# Antibody recognition of a YafQ family toxin

The target was a type II toxin-antitoxin system YafQ family toxin from Weissella.

Target sequence: MYEIKFSKRFLKDIDNLQFDFNLSQQEIRMAKNEIFDAVDMLAENGTLPAEYFDHELKERPWVGFNEFHVFSDLLVVYFRIDAKQRIRMVRIRNHSNLRQGEE

Starting antibody Fv, with its heavy chain (HC) and light chain (LC) each numbered sequentially: VH: EVQLVQSGAEVKKPGDSLKISCKGSGYTFIAYSIGWVRQKPGKGLEWMGIIDARTGEIRYSPSSLGQVSISVDKSISTAYLQWSSLKASDTAMYYCARSQFFYDGGRLRLQIVYWGQGTLVTVSS VL: QSVLTQPPSVSAAPGQKVTISCSGSNSNIGSNDVSWYQQLPETAPKLLIYENSKRQSGIPDRFSGSKSGTSATLGITGLQTGDEADYYCGTVDSSLEAYVFGTGTKVTVL

In silico complex, binder last:
């Protein structure tokens, strides 16, 4: 079982989903449900089902972080410390802005 | 608890139109894609295409492009595979599958995970 | 011609190990993650292995996958009569920009 920590930026990204992804109110609710279902699976299992494409990022600024996908273009960035069984939820981005503004 | 329930078997003649369905339940339908795979009698699996349930974006295999239509009605969590004019060579089992696809640095990424029970389509003269 | 080639059949006695190869090219297996599917008689396929070697939830650890170069391998240890099925590899082919399946391998338990 992993301990999950949420950064302030992650929580703000949750609040801003409608602006970053042009989602209806129903779609925002569905996106949040899917994101937190994935977080629950990470907490319980430390892993995600195949459709999330969970993988380690190899380019700056996210070297050593992981990301998974919701809605194909909604990228959830997180960091894992397996030795402490801790996961920190960091950002929600799309492909065009993934690397912007994080230096 | 993810389920994909497909419409029943079809017996058709060459030239007939047909639309078969795949209803998803037990998950957030618009968060995923629905892929279609055919299997002709005694043959292997052949990927036909995929549709993003939220955006309607479609990717067809080269052999399916222009031959079938893939669509979705997200209000009823249902994907469709449709022919305007069936051929005898369209006789096959057709599976829908919960999938996901996207482009990462211009490279297609695609995963197929949960499969429907299949719809047998028989086209005979 | 098929993009991903598998042996048509393999067989072994109960308790034995079988391996199934999947041969491709740089545009598919060489560049992309490989999945493996089991199709039991008269049933829909089921995902066994994804991302080359990860087991899908509920799949026993006697199923394993690996990839080297342009080839992938599915291993089944402790073979059981319930493993008699057709097995397919699958991956993206980047040059086709499409998903492709292997030719399929029938596993027979002797």
């Amino acid at each position: 079982m992993y301990e999950i920590k949420f950064s302030k930026r992650f929580l703000k990204d949750i609040d801003n989903l409608q602006f970053d992804f042009n989602l209806s109110q129903q779609e925002i609710r569905m996106a949040k449900n899917e994101i937190f279902d994935a977080v629950d699976m990470l907490a319980e299992n430390g892993t995600l089902p195949a459709e999330y494409f969970d993988h380690e990022l190899k380019e700056r600024p996210w070297v050593g972080f992981n990301e998974f996908h919701v809605f194909s273009d909604l990228l959830v960035v997180y960091f894992r410390i397996d030795a402490k069984q801790r996961i920190r939820m960091v950002r929600i981005r799309n492909h065009s802005n993934l690397r912007q503004g994080e230096e | 608890e993810v389920q994909l329930v497909q419409s029943g078997a079809e017996v058709k003649k060459p030239g007939d139109s047909l639309k078969i369905s795949c209803k998803g339940s037990g998950y957030t339908f618009i968060a995923y894609s629905i892929g279609w795979v055919r299997q002709k009698p005694g043959k292997g699996l052949e990927w036909m295409g995929i549709i993003d349930a939220r955006t309607g974006e479609i990717r067809y295999s080269p052999s399916s492009l222009g031959q079938v239509s893939i669509s979705v009605d997200k209000s009823i969590s249902t994907a469709y595979l449709q022919w305007s004019s069936l051929k005898a060579s369209d006789t096959a089992m057709y599976y829908c599958a919960r999938s996901q696809f996207f482009y990462d640095g211009g490279r297609l990424r695609l995963q197929i995970v949960y499969w429907g029970q299949g719809t047998l389509v028989t086209v005979s003269s | 011609q098929s993009v991903l080639t598998q042996p048509p059949s393999v067989s072994a006695a109960p308790g034995q190990k079988v391996t199934i190869s999947c041969s491709g090219s740089n545009s598919n297996i060489g560049s992309n993650d490989v999945s493996w599917y089991q199709q039991l008689p008269e049933t829909a396929p089921k995902l066994l292995i994804y991302e080359n070697s990860k087991r899908q939830s509920g799949i026993p650890d006697r199923f394993s996958g690996s990839k080297s170069g342009t080839s992938a391998t599915l291993g089944i240890t402790g073979l059981q009569t319930g493993d008699e099925a057709d097995y397919y590899c699958g991956t993206v082919d980047s040059s086709l920009e499409a998903y492709v399946f292997g030719t399929g391998t029938k596993v027979t338990v002797l």

All structures and effects on binding described here are a computational model's estimates, and none was measured.

## Step 1. HC Thr28 to Arg and LC Tyr50 to Phe

The forecast for HC Thr28 to Arg with LC Tyr50 to Phe was a large gain in affinity. In CDR-H1, Thr28 had rested only against target Met30. Arginine kept that contact, reached further along the same helix to pack against Asn33 and Glu34, and formed salt bridges with Glu34 and Asp37. A long, positively charged side chain suits such a site, laying its hydrocarbon stem over the methionine while its tip meets the carboxylates.

In the LC framework, Phe50 still lay against target Ala50 but lacked the hydroxyl that had hydrogen-bonded to the backbone of target Leu48. The new salt bridges were the likelier source of the gain, although neither substitution was tested alone. The variant became the parent sequence.

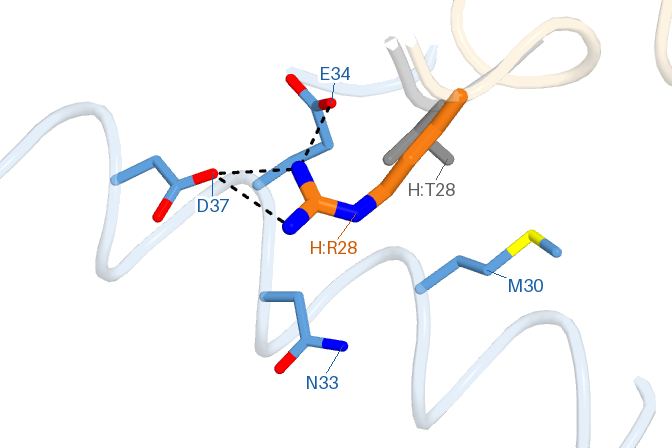
HC Thr28 to Arg, with the old side chain in gray, the new one in orange, and target Met30, Asn33, Glu34 and Asp37 in blue. In every panel, a dashed line is a polar contact in that particular model; some don't hold up in repeat predictions, and the text doesn't count them.

## Step 2. HC Arg28 to Asp and HC Phe102 to Val

The HC Arg28 to Asp and Phe102 to Val substitutions were predicted to compromise affinity severely. The variant could not be placed reliably on the target, so only the old contacts offered an explanation. Aspartate would bring a negative charge toward target Glu34 and Asp37, where arginine had supplied a positive one. In CDR-H3, valine would be too small to cover all that Phe102 had touched on target Phe53, His69 and Ser72. Either change could have been costly, and the parent sequence was retained.

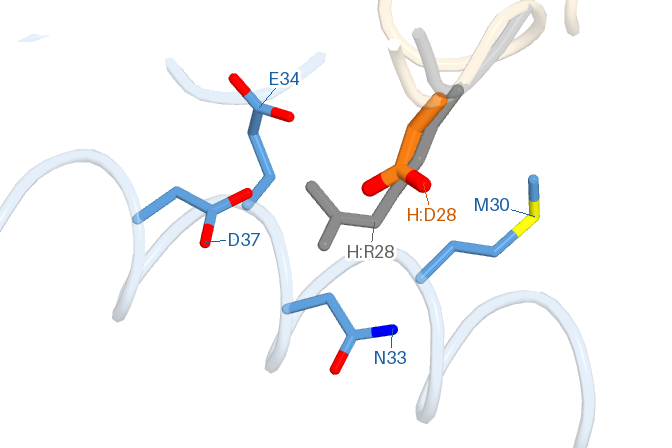
HC Arg28 to Asp, shown with target Met30, Asn33, Glu34 and Asp37.

## Step 3. HC Arg28 to Asn and HC Gln100 to Arg

Introducing HC Arg28 to Asn and Gln100 to Arg lowered the predicted affinity sharply. Asn28 packed against target Met30 and hydrogen-bonded to its backbone, but the salt bridges from this position were gone. In CDR-H3, Gln100 had lain against target Glu51 and Phe53. Arg100 kept the Glu51 contact, paired with Glu34 and hydrogen-bonded to the backbones of Glu51 and His69, while leaving Phe53.

Further contacts appeared, including a salt bridge from HC Lys74 to target Glu27. Evidently these additions did not make up for what was lost, which suggested that the placement of a charge mattered as well as its presence. Neither substitution was kept.

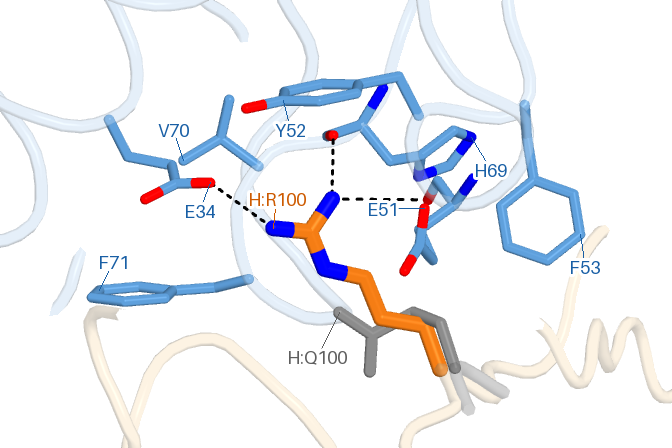
HC Gln100 to Arg, shown with target residues including Glu34, Glu51, Phe53 and His69.

## Step 4. HC Phe101 to Trp and HC Phe102 to His

For HC Phe101 to Trp with Phe102 to His, the model expected binding to rise. Position 101 remained at the fringe of the interface: phenylalanine had grazed target Ser72, and tryptophan grazed Phe53 as well. His102 packed against target Phe53, His69 and Ser72, just as Phe102 had. A flat but more polar ring may have suited this partly polar patch, and the larger tryptophan may have supported the loop, but the contacts changed too little to explain the gain. Both substitutions entered the parent sequence.

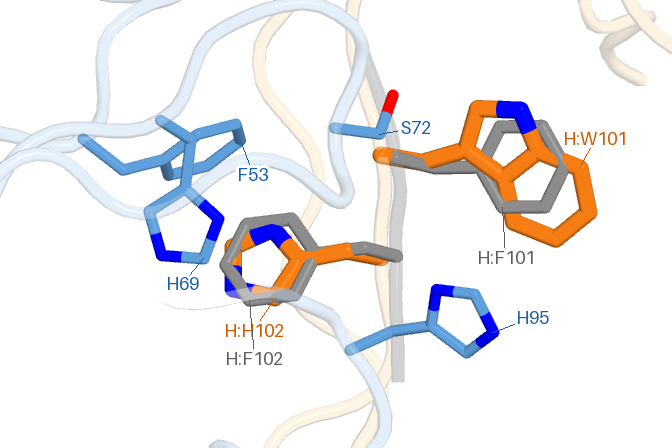
HC Phe101 to Trp and Phe102 to His, shown with target Phe53, His69, Ser72 and His95.

## Step 5. HC Arg54 to Tyr and HC His102 to Phe

The outlook for HC Arg54 to Tyr with His102 to Phe was a large predicted loss of affinity, and no dependable complex emerged. In CDR-H2, Arg54 had packed against target Glu27 and Phe71 and formed a salt bridge with Asp73. Tyrosine could offer packing surface but no positive charge. Since phenylalanine at HC position 102 had been accommodated in earlier designs, suspicion fell mainly on the loss of Arg54, though the reversion may have contributed. The parent sequence stood.

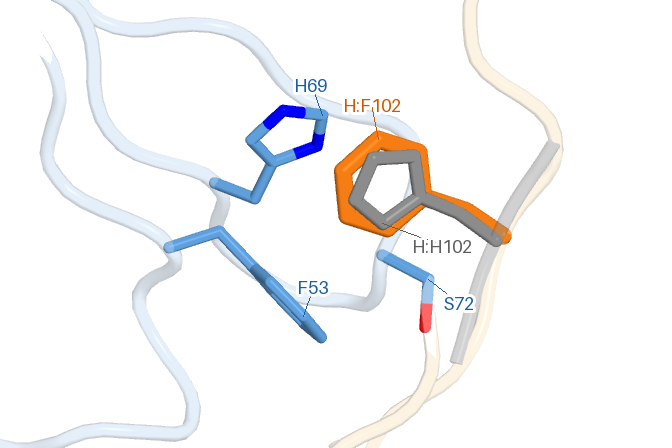
HC His102 to Phe, with the variant laid onto the earlier design's pose beside target Phe53, His69 and Ser72.

## Step 6. HC Ala53 to Thr and HC Arg54 to Gly

The HC Ala53 to Thr and Arg54 to Gly substitutions were expected to weaken binding greatly, and the variant's position on the target was uncertain. Ala53 had made no lasting contact, so any effect of threonine may have come through the shape of CDR-H2. Glycine removed the whole side chain that had engaged target Glu27, Phe71 and Asp73, and could also have loosened the loop. The pair was discarded.

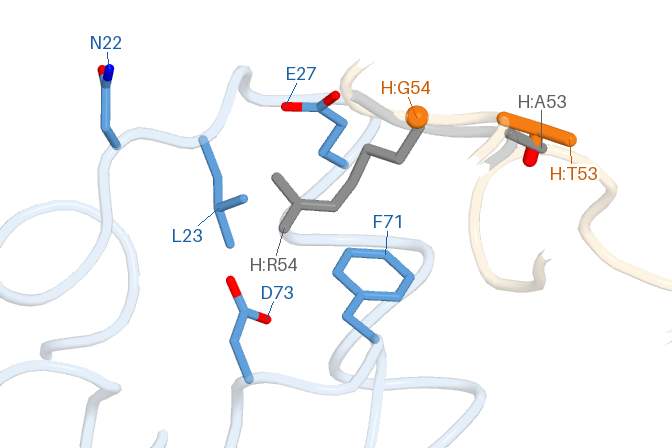
HC Ala53 to Thr and Arg54 to Gly, with the variant laid onto the earlier design's pose near target Glu27, Phe71 and Asp73.

## Step 7. HC Ile30 to Phe and HC Arg98 to Met

Bringing HC Ile30 to Phe and Arg98 to Met into the binder reduced its predicted affinity steeply and left it without a credible binding position. Ile30, in CDR-H1, had packed against target Met30, where a rigid aromatic ring might have been too bulky. Arg98, at the base of CDR-H3, had formed a salt bridge with target Glu51, which uncharged methionine could not reproduce. The two effects could not be separated, and the parent sequence was unchanged.

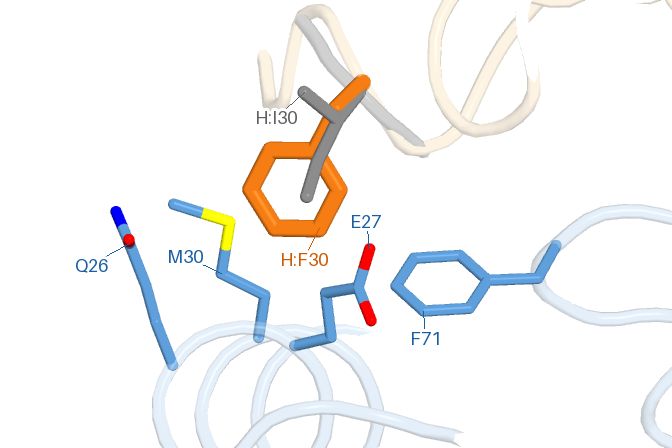
HC Ile30 to Phe, with the variant laid onto the earlier design's pose beside target Gln26, Glu27, Met30 and Phe71.

## Step 8. HC Arg54 to Ile and HC Leu110 to Arg

For HC Arg54 to Ile with Leu110 to Arg, the model expected binding to fall steeply, and it settled on no reliable arrangement of the complex. Short, branched and nonpolar, isoleucine could not replace the salt bridge to target Asp73. Leu110, in CDR-H3, had only brushed target Phe53, so arginine there had no evident acidic partner and might have disturbed the loop. Both substitutions were set aside.

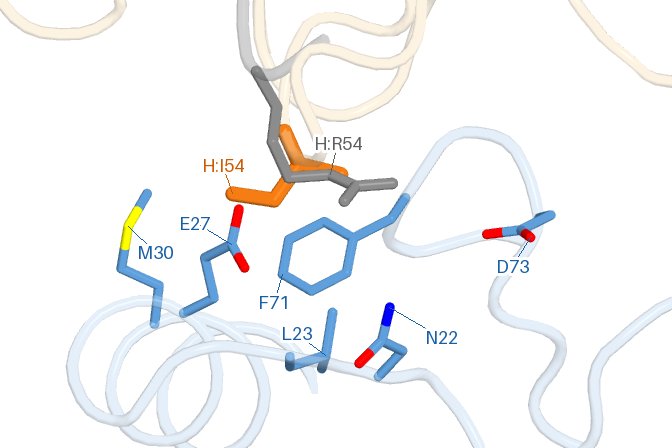
HC Arg54 to Ile, shown with target residues including Glu27, Phe71 and Asp73.

## Step 9. HC Arg28 to Thr and HC Leu110 to Ile

The prediction for HC Arg28 to Thr with Leu110 to Ile was a large drop in affinity. Back at its starting identity, HC position 28 touched only target Met30, giving up Asn33 and the salt bridges with Glu34 and Asp37. Ile110 skimmed target Phe53 much as leucine had. Because that second change was so conservative, this step pointed strongly, though not conclusively, to the value of Arg28. The parent sequence kept its arginine and leucine.

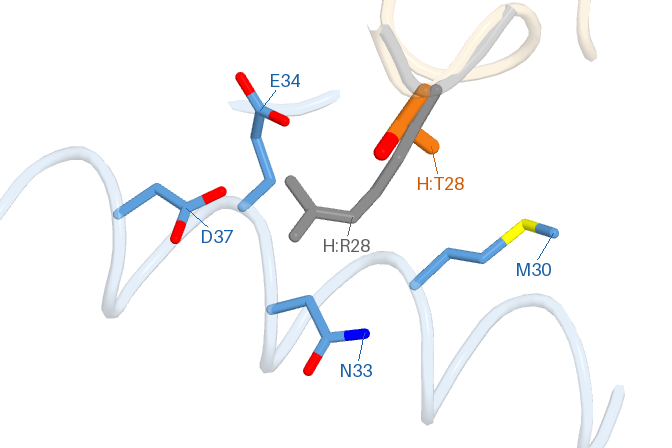
HC Arg28 to Thr, shown with target Met30, Asn33, Glu34 and Asp37.

## Step 10. HC Trp101 to Gln and HC Tyr103 to Gly

The HC Trp101 to Gln and Tyr103 to Gly substitutions were computed to impair affinity heavily. The contacts did not account for this. Gln101 made the same glancing approach to target Phe53 and Ser72 as tryptophan, neither residue at position 103 touched the target consistently, and HC Asp52 even gained a hydrogen bond to target Ser72. Possibly the aromatic side chains had helped hold CDR-H3 in shape, a role that flexible glutamine and glycine would fill poorly. The variant was not carried forward.

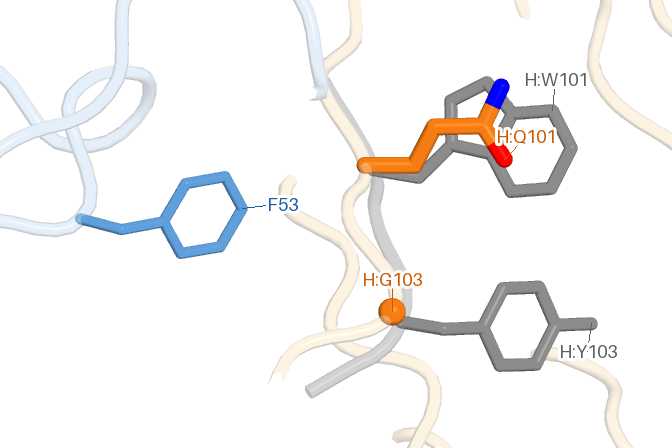
HC Trp101 to Gln and Tyr103 to Gly, shown with target Phe53.

## Step 11. HC Ser99 to Asn and HC Arg109 to Ile

Introducing HC Ser99 to Asn and Arg109 to Ile into CDR-H3 cut the predicted affinity substantially. Asn99 lost the faint contact that serine had made with target Glu51, while Ile109 still packed against target Phe53 and HC Arg54 gained a salt bridge with target Glu27. These small shifts left the size of the loss unexplained. Arginine may have suited the aromatic ring or the generally acidic surface better than isoleucine, or asparagine may have crowded the base of the loop. The parent sequence was retained.

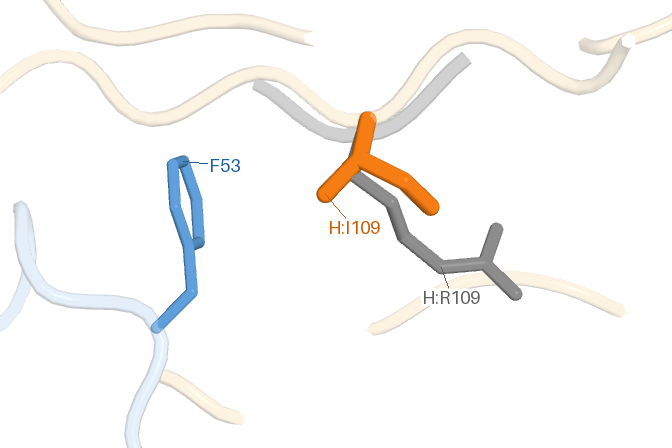
HC Arg109 to Ile, shown with target Phe53.

## Step 12. HC Arg54 to Lys and LC Phe50 to Gly

For HC Arg54 to Lys with LC Phe50 to Gly, binding was expected to fall markedly. Lysine preserved the charge and the packing against target Glu27 and Phe71, yet the salt bridge to Asp73 disappeared, perhaps because it needed arginine's longer reach and broader charged group. Gly50 lost contact with target Ala50, and neighboring LC Glu51 packed there instead, probably a poor substitute for an aromatic ring against a methyl group. Either loss could have driven the result, and neither substitution was adopted.

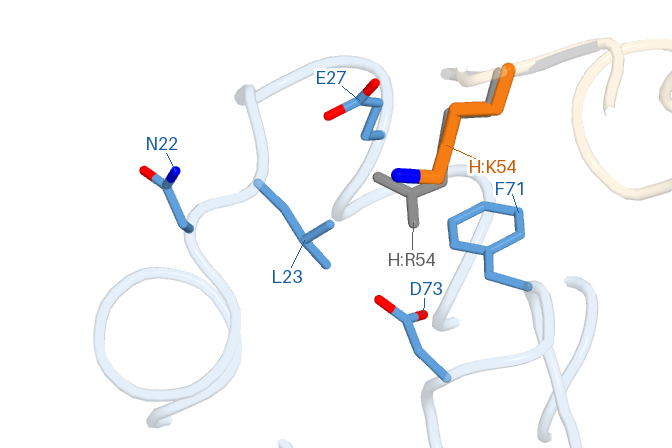
HC Arg54 to Lys, shown with target residues including Glu27, Phe71 and Asp73.

## Step 13. HC Arg28 to Gln and HC Tyr114 to Val

The estimate for HC Arg28 to Gln with Tyr114 to Val was a loss of affinity, clear but not severe. Gln28 packed against target Met30 and hydrogen-bonded to its backbone and to Asn33 and Glu34, although it formed no salt bridges. Val114, in CDR-H3, lost tyrosine's marginal contact with target Glu51, and HC Arg54 gained a salt bridge with target Glu27.

Glutamine's length and polar tip may have recovered more of arginine's role than the shorter Asp, Asn or Thr, but each had been paired with a different substitution. The parent sequence stayed in place.

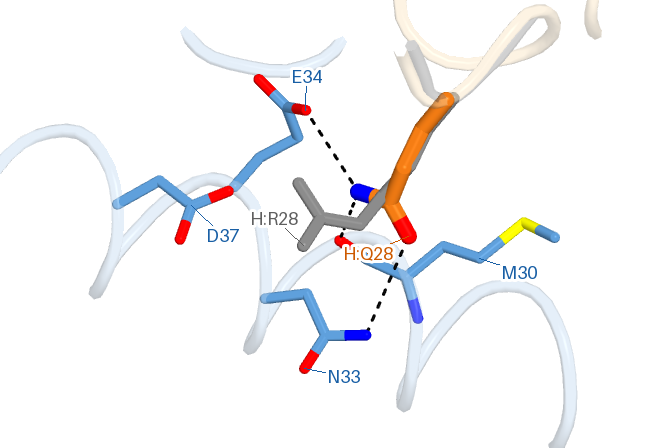
HC Arg28 to Gln, shown with target Met30, Asn33, Glu34 and Asp37.

## Step 14. HC Ala31 to Ile and HC Tyr32 to Phe

The HC Ala31 to Ile and Tyr32 to Phe substitutions were predicted to boost affinity. In CDR-H1, Ala31 had touched target Glu34 and Phe71. Isoleucine kept those contacts and extended to Met30 and Val70, apparently filling a largely nonpolar space that alanine had left open. Phe32 gave up tyrosine's hydrogen bond and packing with target Glu34, stayed against Glu51 and gained Tyr52.

HC Arg28 no longer packed against target Glu34 but retained its salt bridges, and HC Lys74 paired with target Glu27. Fuller hydrophobic packing plausibly outweighed the lost hydrogen bond, although the credit could not be divided between the substitutions. This variant became the parent sequence.

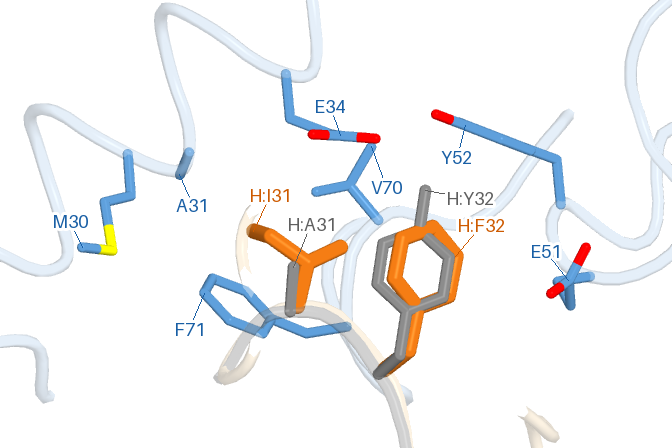
HC Ala31 to Ile and Tyr32 to Phe, shown with target residues including Met30, Glu34, Glu51, Tyr52, Val70 and Phe71.

## Step 15. HC Arg54 to His and HC Gln100 to Pro

Placing HC Arg54 to His and Gln100 to Pro in the binder lowered its predicted affinity by a wide margin. His54 hydrogen-bonded to target Glu27 and packed against Phe71, but lost the salt bridge with Asp73 and the contact that arginine had by then made with Leu23. Pro100 kept target Glu51 but left Phe53, and its constrained backbone may have reshaped CDR-H3, since HC Gln111 also lost target Ala50. New contacts from HC Ile30, Asp52 and Arg98 evidently did not compensate, and the parent sequence was retained.

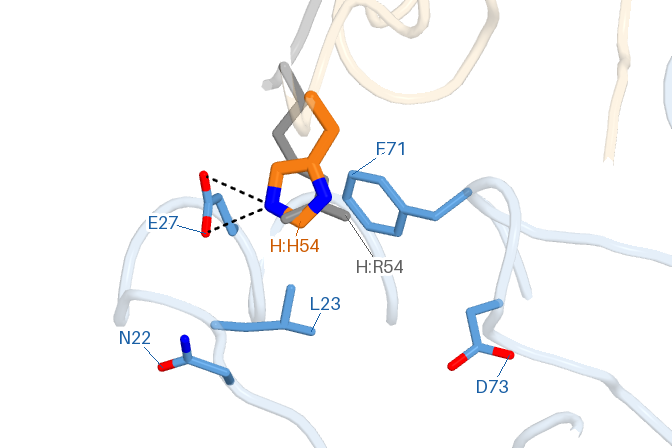
HC Arg54 to His, shown with target residues including Leu23, Glu27, Phe71 and Asp73.

## The resulting design

The best design overall came from step 14. It carried HC Arg28, Ile31, Phe32, Trp101 and His102 together with LC Phe50. It was predicted to bind far better than the starting antibody, and its interface was modelled with confidence.

Final sequence: VH: EVQLVQSGAEVKKPGDSLKISCKGSGYRFIIFSIGWVRQKPGKGLEWMGIIDARTGEIRYSPSSLGQVSISVDKSISTAYLQWSSLKASDTAMYYCARSQWHYDGGRLRLQIVYWGQGTLVTVSS VL: QSVLTQPPSVSAAPGQKVTISCSGSNSNIGSNDVSWYQQLPETAPKLLIFENSKRQSGIPDRFSGSKSGTSATLGITGLQTGDEADYYCGTVDSSLEAYVFGTGTKVTVL

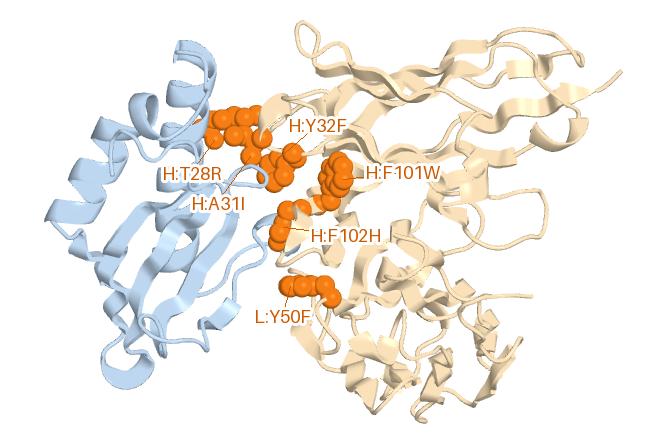
The whole final complex, with the target in pale blue, the binder in pale orange and the side chains that differ from the start as orange spheres.

## What the predictions favored

Above all, the predictions favored long, positively charged side chains placed opposite the target's acidic residues. HC Arg28 met Glu34 and Asp37, HC Arg54 met Asp73, HC Arg98 met Glu51, and the framework's HC Lys74 met Glu27. The evidence was strongest at HC positions 28 and 54, where every variant that replaced arginine fared worse, though always alongside a second substitution.

Between these charges, the predictions favored close nonpolar packing. HC Ile30 and Ile31 covered target Met30, with Ile31 reaching Val70 and Phe71, while HC Phe32 lay against Glu51 and Tyr52, and LC Phe50 against Ala50. Neither phenylalanine position needed a tyrosine hydroxyl in the improved designs. Target Phe53 was best served by HC Gln100, His102, Arg109 and Gln111, with the histidine ring also meeting His69 and Ser72.

The changes to avoid, on these predictions, were shortening or neutralizing the arginines, facing the acidic helix with another acid, and trading ring-bearing residues for small or flexible ones. That caution extended to HC Trp101 and Tyr103, which hardly touched the target yet may have supported the loop that did.